The target is a 2OG-Fe(II) oxygenase from Nostoc sp.

Target sequence: MLNLDTIRNATVYEFPYRWAFIQNALTKEDSLQLARTYPSIDQFQEFHWEGNGFFDRKPAYCTLKDIARIQKFRKDLWKSVESGKISSSYENLNESWQKFITNLLSPAHREAIGDLLRLNLKDHITRVSFRRLRPKHFGRTPHTDFRSGTTVTQLYFFNQEWQSDWGGCFQVLASENPESVICEVPPILNTSVAIVFSENSWHMGTPVAPHAPDDRLFLLVTYWQPYLSSSVPK

Starting minibinder sequence: GLSEEERKEFEKELEKLRKAFEKVSKDYRRRLKKHGKYNPEPIAKIIDKFQPKFKKIYKKKKKLMKRFKKLLK

Predicted structure:
Amino acid sequence: MLNLDTIRNATVYEFPYRWAFIQNALTKEDSLQLARTYPSIDQFQEFHWEGNGFFDRKPAYCTLKDIARIQKFRKDLWKSVESGKISSSYENLNESWQKFITNLLSPAHREAIGDLLRLNLKDHITRVSFRRLRPKHFGRTPHTDFRSGTTVTQLYFFNQEWQSDWGGCFQVLASENPESVICEVPPILNTSVAIVFSENSWHMGTPVAPHAPDDRLFLLVTYWQPYLSSSVPK
Amino acid sequence: GLSEEERKEFEKELEKLRKAFEKVSKDYRRRLKKHGKYNPEPIAKIIDKFQPKFKKIYKKKKKLMKRFKKLLK
């Protein structure tokens, strides 16, 4: 389903930090099928804090192998597995989505992203989550996610139509100042952004404008270090 | 301390860079709007065209901030 050569050959930028823009990782037909069947709002739960928020669909997905590794080496994530917030079961997804999630969680996809970004992601844990933003959600303040235990964040976008003046864009920032925008990526179907976390990996999502005709639809794919630096086997 | 002339010069130069950024950002969003509907073919090309422009403005701002660094504290 995923064109791994398209991913490996995508454009990588080094300013203001390492990030990539990927286009056409799916065929037009596959991308349209996924977009037309993107989970409806009734499958999502709202999370909000201090005027911010997003809609998230439970569970987030990991492979069975990665769940075993979380239990053993990432105790900080194990409560999410125990509570059903992370699962290896895709039973509530249609066939196209199950295939796509399986491809995103595959070693081949993770290694293609690693090749693109010139990182060794071979042993990383991959986690996939559905996200949705509505006009009532403010964008997050600028943040880096450095020290989160995540090495890379990737977004896959699913809006068949979007104009950048509707907000809901992913922003690459040069600094903590929200006006330091270097790039703005609208949530256009069959596009993806990946960023490498560092002390300078400033980014945020912008609010969806009140007049936007649709929610911002995206998958969050995160690549987690398999071990915490201070982890000691019990 | 800041002298009044040093503060006015810094604010004038910073506002000049804000206006330059806003002009580039408006042009960038306008081009995305024309090309992003249902067929995002040129998005990568638009990003490649505008990255140097944003980078140039940011580098000027960084130099300005370094020049007046203790004036901001």
């Amino acid at each position: 389903m995923l064109n791994l050569d398209t991913i490996r050959n995508a454009t990588v930028y080094e300013f203001p930090y390492r990030w990539a823009f990927i286009q056409n990782a799916l065929t037009k037909e596959d991308s349209l099928q996924l977009a037309r069947t993107y989970p409806s709002i009734d499958q999502f739960q709202e999370f909000h804090w201090e005027g911010n928020g997003f809609f998230d669909r439970k569970p987030a997905y990991c492979t069975l192998k990665d769940i075993a590794r979380i239990q053993k080496f990432r105790k900080d994530l194990w409560k999410s597995v125990e509570s059903g917030k992370i699962s290896s079961s895709y039973e509530n997804l249609n066939e196209s989505w199950q295939k796509f999630i399986t491809n995103l969680l595959s070693p081949a996809h993770r290694e293609a992203i690693g090749d693109l970004l010139r990182l060794n992601l071979k042993d990383h844990i991959t986690r996939v989550s559905f996200r949705r933003l509505r006009p009532k959600h403010f964008g997050r303040t600028p943040h880096t996610d450095f020290r989160s235990g995540t090495t890379v964040t990737q977004l896959y976008f699913f809006n068949q139509e979007w104009q950048s003046d509707w907000g809901g864009c992913f922003q690459v920032l040069a600094s903590e100042n929200p006006e330091s925008v270097i790039c703005e990526v609208p949530p256009i179907l069959n596009t993806s952004v990946a960023i490498v976390f560092s002390e300078n990996s400033w980014h945020m999502g912008t609010p969806v404008a009140p007049h936007a005709p649709d929610d911002r639809l995206f998958l969050l794919v995160t690549y987690w270090q398999p071990y915490l630096s201070s982890s000691v086997p019990k | 301390g800041l002298s009044e002339e040093e503060r006015k010069e810094f604010e004038k130069e910073l506002e000049k860079l804000r206006k330059a950024f806003e002009k580039v950002s408006k042009d960038y969003r306008r081009r995305l709007k024309k090309h992003g509907k249902y067929n995002p073919e040129p998005i990568a090309k638009i990003i490649d065209k505008f990255q140097p422009k944003f980078k140039k403005i940011y580098k000027k701002k960084k130099k300005l901030m370094k020049r007046f660094k203790k004036l901001l504290k």

All structures and binding outcomes described here are computed, and none has been measured.

What do R29A, L32M, P40V and K61R do to the starting binder? Its R29 backbone hydrogen-bonds to target S164, L32 rests on target P186, loop residue P40 meets target I188 and T191, and K61 grazes target N177.

The modelled interaction is about unchanged, so the start remains the running best. M32 brushes target E184, and the other new residues make no lasting contact, suggesting that the lost contacts contribute little in this setting.

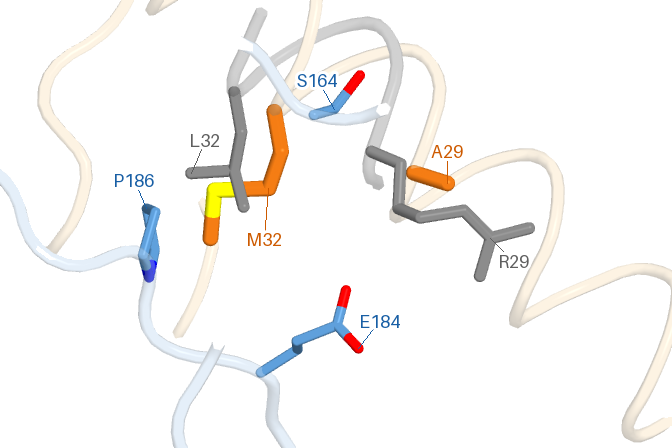
Binder mutations L32M and R29A are shown with target S164, E184 and P186, with old side chains gray, new ones orange and target residues blue. The close-ups each come from a single predicted structure, whose polar contacts are dashed; some don't hold up in repeat predictions, and the text doesn't count them.

How does a design with K33R, G36D, I43L and K61Y fare? Binder K33 touches target Q163 and forms a salt bridge with target D165, while I43 lies against target F21 and I188. Binder G36 skims target W162 and I188, and K61 skims target N177.

The modelled interaction gets weaker, and the mutations are dropped. No reliable bound arrangement emerges, so contacts cannot explain the loss.

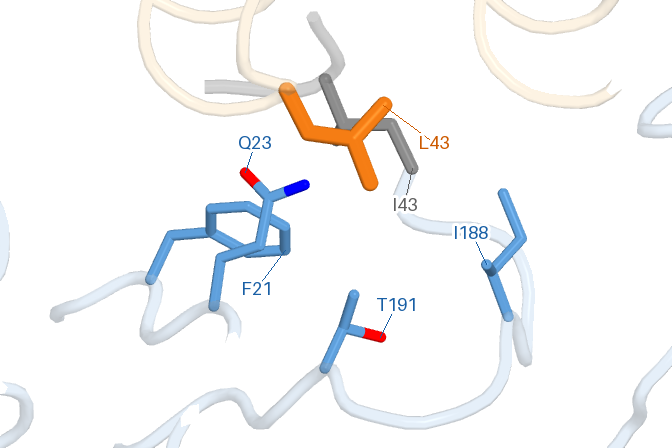
Binder mutation I43L is shown with target F21, Q23, I188 and T191.

What follows from F21M, Y28H, P40T and F54M? In the binder's first helix, F21 touches target V181, and Y28 lies against target E184, hydrogen-bonding to its backbone. Binder P40 meets target I188 and T191, and F54, in the second helix, meets target I182.

The modelled interaction gets stronger, making this the running best. H28 keeps the E184 contacts and adds target C183, T40 retains only target T191, M54 stays on target I182, and M21 has no steady partner. Elsewhere, binder R29 and L32 reach target E184, Y38 reaches target K28, and K37 loses its salt bridge to target E161. Smaller side chains may let the helices settle better, but no single mutation can be credited.

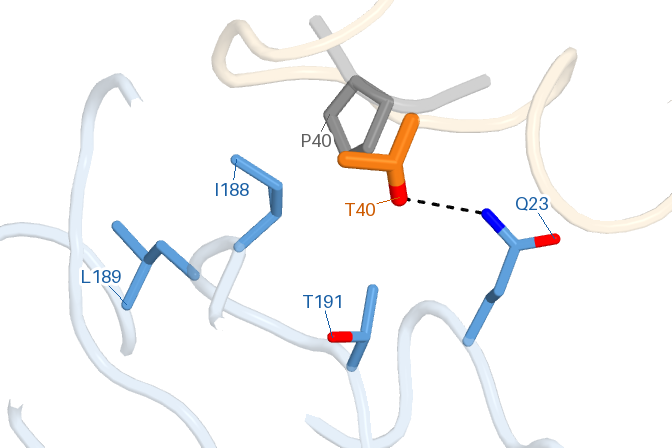
Binder mutation P40T is shown with target Q23, I188, L189 and T191.

What happens with T40A, E41W and D48L? In the binder's loop, T40 contacts target T191 and E41 grazes target Q23. In its second helix, D48 touches and hydrogen-bonds to target Y13.

This design is set aside, as the modelled interaction gets much weaker and the binder cannot be placed with confidence. Leucine's side chain cannot form the Y13 hydrogen bond, and tryptophan may crowd the loop, though neither cause is isolated.

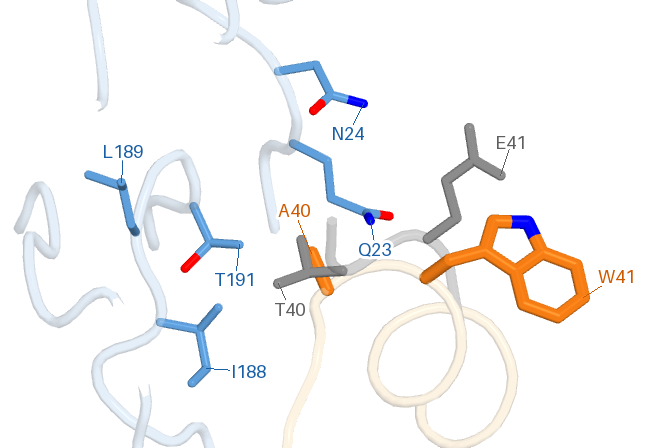
Binder mutations T40A and E41W are shown with target Q23, N24, I188 and T191.

What does F50N do alone? F50, in the binder's second helix, has no consistent contact with the target.

The modelled interaction gets much stronger, and F50N joins the running best. N50 hydrogen-bonds to the backbone of target I182, and binder Q51 gains a bond to the backbone of target F15, although H28 no longer packs against target C183, nor D48 against target Y13. The small amide probably satisfies an exposed backbone group on the target strand, which a phenyl ring cannot do.

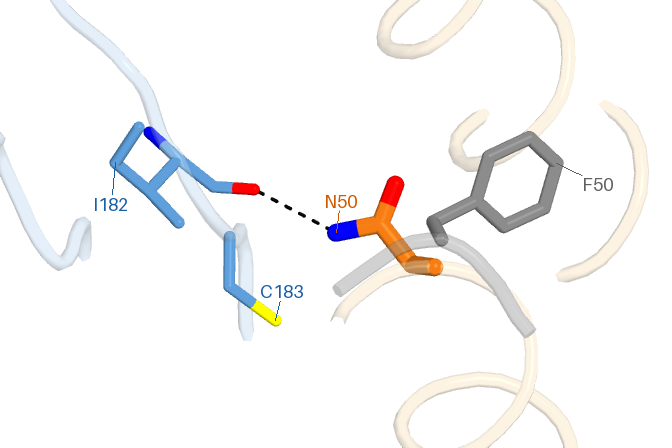
Binder mutation F50N is shown with target I182 and C183.

How about I43L by itself? I43, in the binder's second helix, sits against target F21 and I188.

The modelled interaction holds about steady, and the running best keeps I43. Leucine retains both contacts and adds target P186, so this nonpolar patch appears to accept either isomer.

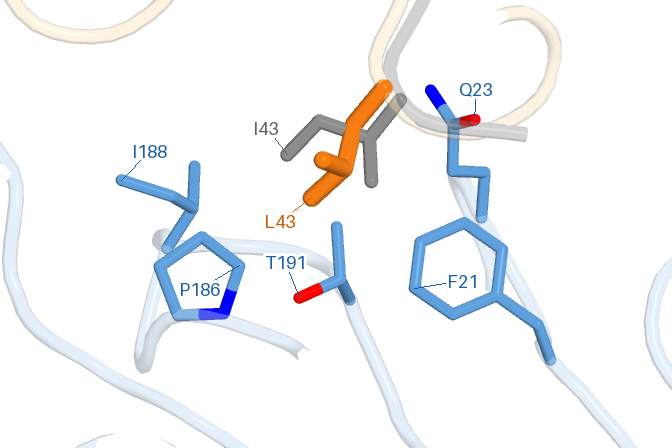
Binder mutation I43L is shown with target F21, P186 and I188.

What is the effect of S25W, R29S, I43M and D48F? Binder S25 grazes target V181, and R29 now lies against target E184 in a salt bridge. Binder I43 covers target F21 and I188, and D48 hydrogen-bonds to target Y13.

A much weaker modelled interaction results, leaving the running best as it is. With no dependable pose, the cause is uncertain. Losing two polar contacts could matter, as could forcing tryptophan into a serine's space.

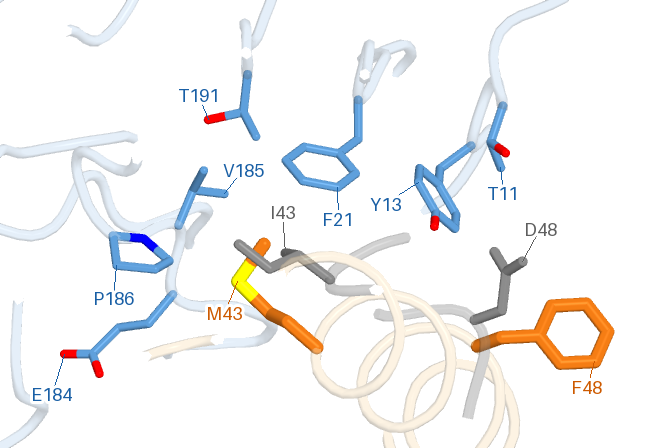
Binder mutations I43M and D48F are shown with target Y13, F21 and P186.

Where do R29Q, L32F, A44L and M54F lead? Binder R29 pairs with target E184, L32 rests on target P186, and M54 on target I182. Binder A44 touches target F21 while its backbone hydrogen-bonds to target Q23.

The modelled interaction gets far weaker, and none is kept. There is no trustworthy pose to inspect, but three positions gain bulk where the proteins already touch, so crowding is plausible.

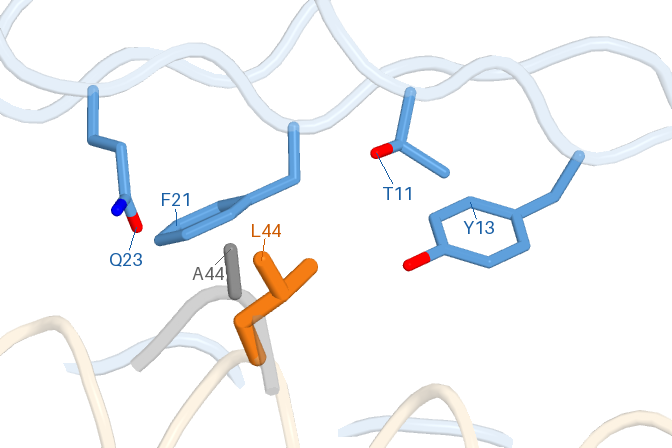
Binder mutation A44L is shown with target T11, Y13, F21 and Q23.

What comes of L32I, Q51T, K55I and Y58W? Binder L32 contacts target P186, and Q51 lies against target Y13 and W19 while bonding to the target's F15 backbone. Binder K55 and Y58 both touch target F15, with Y58 also reaching target A174.

The modelled interaction weakens sharply, and the design is discarded. I32 adds target S164 and W58 adds target S180 and I182, but T51 lacks the F15 backbone bond, and binder N50 loses its bond to target I182. Extra packing seemingly fails to replace these hydrogen bonds.

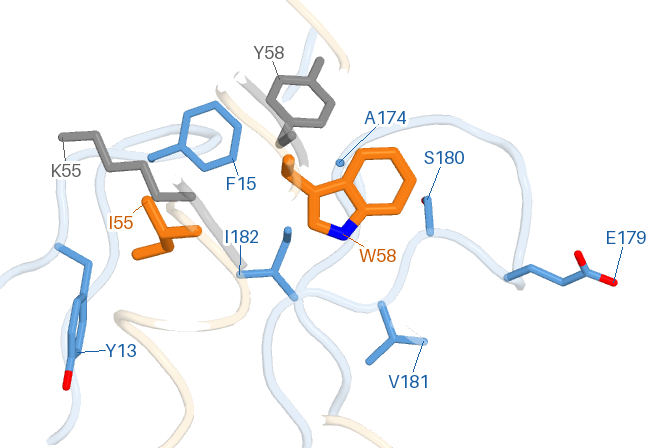
Binder mutations Y58W and K55I are shown with target F15, A174, S180 and I182.

How do A44G, Q51M and K61H compare with the running best? Binder A44 contacts target F21 and Q23, Q51 contacts target Y13, W19 and the F15 backbone, and K61 has no regular partner.

Little changes in the strength of the modelled interaction, so the running best stands. M51 trades the hydrogen bond for packing across target Y13, F15, W19, I182 and C183. G44 keeps its backbone bond to target Q23 but loses target F21, and H61 stays unengaged. A gain at one position may offset a loss at another.

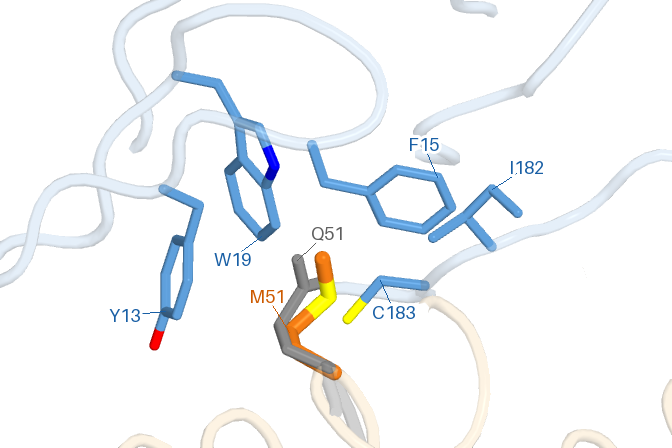
Binder mutation Q51M is shown with target Y13, F15, W19, I182 and C183.

What if K33R, I43L and Q51M are combined? Binder K33 now only skims target Q163, S164 and D165. Binder I43 meets target F21 and I188, and Q51 meets target Y13, W19 and the F15 backbone.

The modelled interaction gets stronger, and all three enter the running best. M51 again spans target Y13, F15, W19, I182 and C183, L43 adds target P186, and R33 remains peripheral. Flexible, nonpolar methionine plausibly suits this aromatic-rich pocket, here with binder A44 intact. However, both Q51M and I43L also appear in designs that bring no gain, so the credit belongs to the combination.

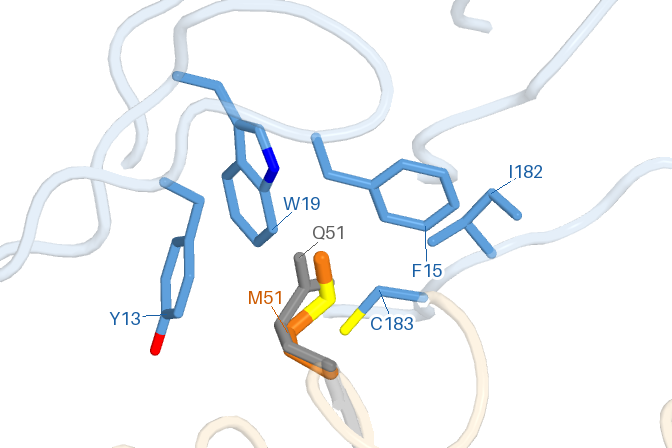
Binder mutation Q51M is shown among target Y13, F15, W19, I182 and C183.

What do R18Y, N39S, K56P and K61Y bring? R18 is in the binder's first helix, N39 in its loop, and K56 and K61 in its second helix. None steadily touches the target.

They give a stronger modelled interaction and are carried forward. Y18 lies against target N177, E179 and S180, and Y61 against target A174, while S39 and P56 make no lasting contact. Binder M21 also gains target S180 and I182, and M54 gains target F15. The tyrosine rings may help by extending the interface over a target loop, though neither is isolated here.

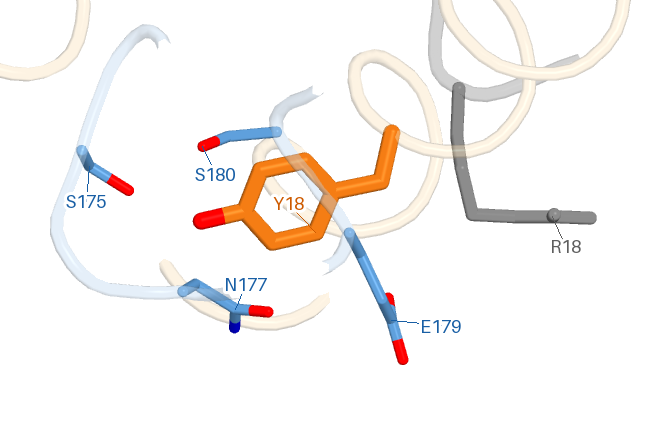
Binder mutation R18Y is shown with target S175, N177, E179 and S180.

How does Y38M affect the complex? Y38, in the binder's loop, has no persistent target contact in the running best.

The modelled interaction stays much the same, and the mutation is not adopted. Methionine finds no partner either, probably because this position now lies outside the interface.

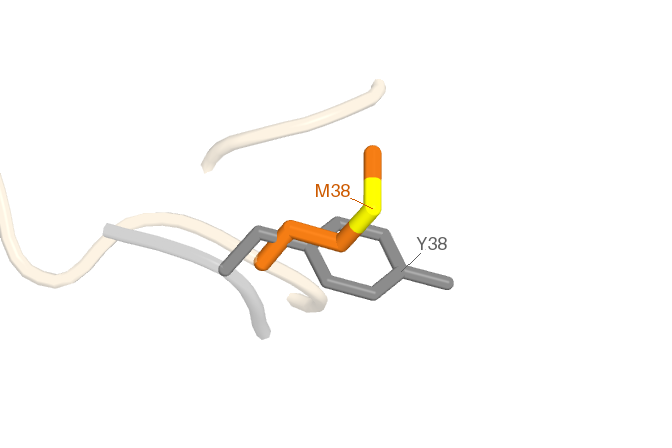
Binder mutation Y38M is shown, with no target residue near enough to draw.

What results from Y18L, R29A, M51I and Y61E? Binder Y18 covers target N177, E179 and S180, R29 pairs with target E184, M51 occupies the pocket around target W19, and Y61 touches target A174.

The modelled interaction becomes much weaker, so the running best is retained. L18 and E61 lose steady contact, A29 exchanges the salt bridge for a backbone bond to target S164, and I51 reaches only target Y13 and C183. Shorter, branched isoleucine likely fills the pocket less well, but the other losses may matter as much.

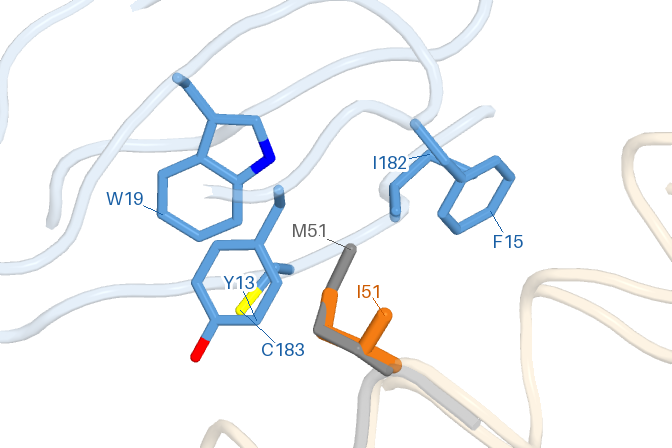
Binder mutation M51I is shown with target Y13, F15, W19, I182 and C183.

What does E22S do? E22, in the binder's first helix, has no stable partner on the target.

The modelled interaction is roughly as strong as before, and E22 stays. S22 grazes target E179 and binder S25 bonds to the backbone of target V181, while Y18 loses target E179 and Y61 loses target A174. These shifts may cancel out.

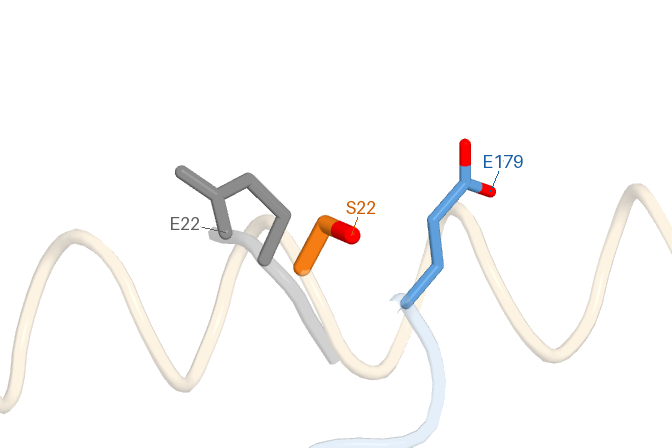
Binder mutation E22S is shown with target E179.

How do R29Q, A44S and N50W turn out? Binder R29 forms the salt bridge with target E184, A44 contacts target F21 and Q23, and N50 bonds to the backbone of target I182.

The modelled interaction gets far weaker, and the mutations are left behind. Q29 hydrogen-bonds to target E184 and S44 adds a bond to target Q23, but W50 makes no steady contact, and binder M21 loses target I182. Losing the N50 bond is the likeliest cause, given how phenylalanine fares at that position, though the missing salt bridge may contribute.

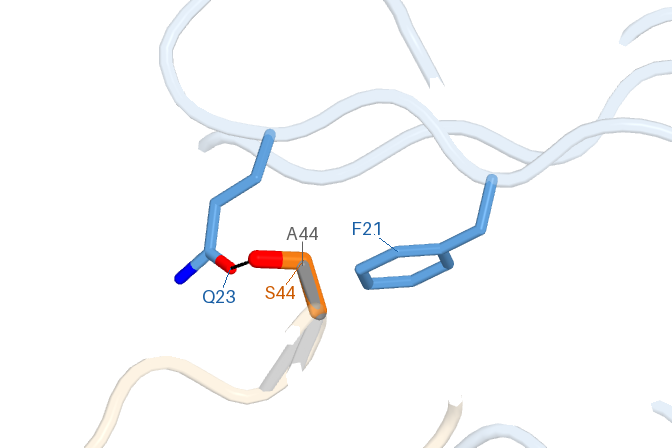
Binder mutation A44S is shown with target F21 and Q23.

The best design overall carries R18Y, F21M, Y28H, K33R, N39S, P40T, I43L, F50N, Q51M, F54M, K56P and K61Y. Its modelled interaction is much stronger than the start's, and its interface is confidently predicted.

Final sequence: GLSEEERKEFEKELEKLYKAMEKVSKDHRRRLRKHGKYSTEPLAKIIDKNMPKMKPIYKKYKKLMKRFKKLLK

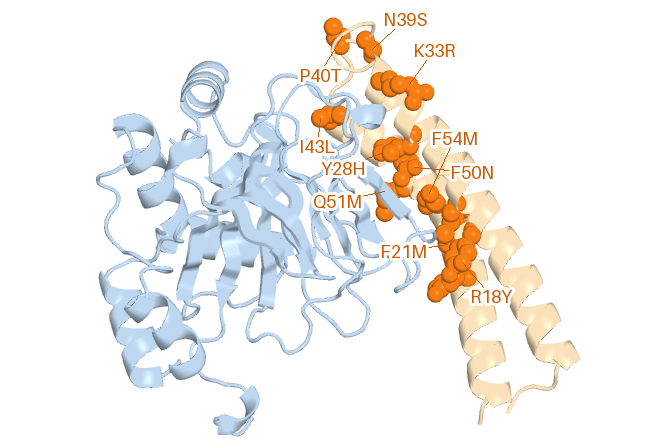
The whole final complex is shown with the target pale blue, the binder pale orange and side chains that differ from the start as orange spheres.

The predictions favor a binder that hydrogen-bonds to the target strand spanning I182 to E184. The clearest evidence is for asparagine at binder position 50, which bonds to the target's I182 backbone. Nearby, binder H28 bonds to the backbone of target E184, and positively charged R29 pairs with its side chain.

They also favor well-fitted nonpolar side chains on the target's aromatic face: methionine at binder position 51, leucine or isoleucine at 43, and small A44 and aliphatic I47 against target F21. Binder D48 supplies a hydrogen bond to target Y13, and M54 and Y58 cover target F15 and I182. Tyrosines at binder positions 18 and 61 appear to extend the interface over the target loop from A174 to S180.

The predictions disfavor large aromatic residues at binder position 50. With less certainty, because the mutations come in groups, they also disfavor branched threonine or isoleucine at 51, nonpolar replacements for D48, and bulky residues at 25 or 44.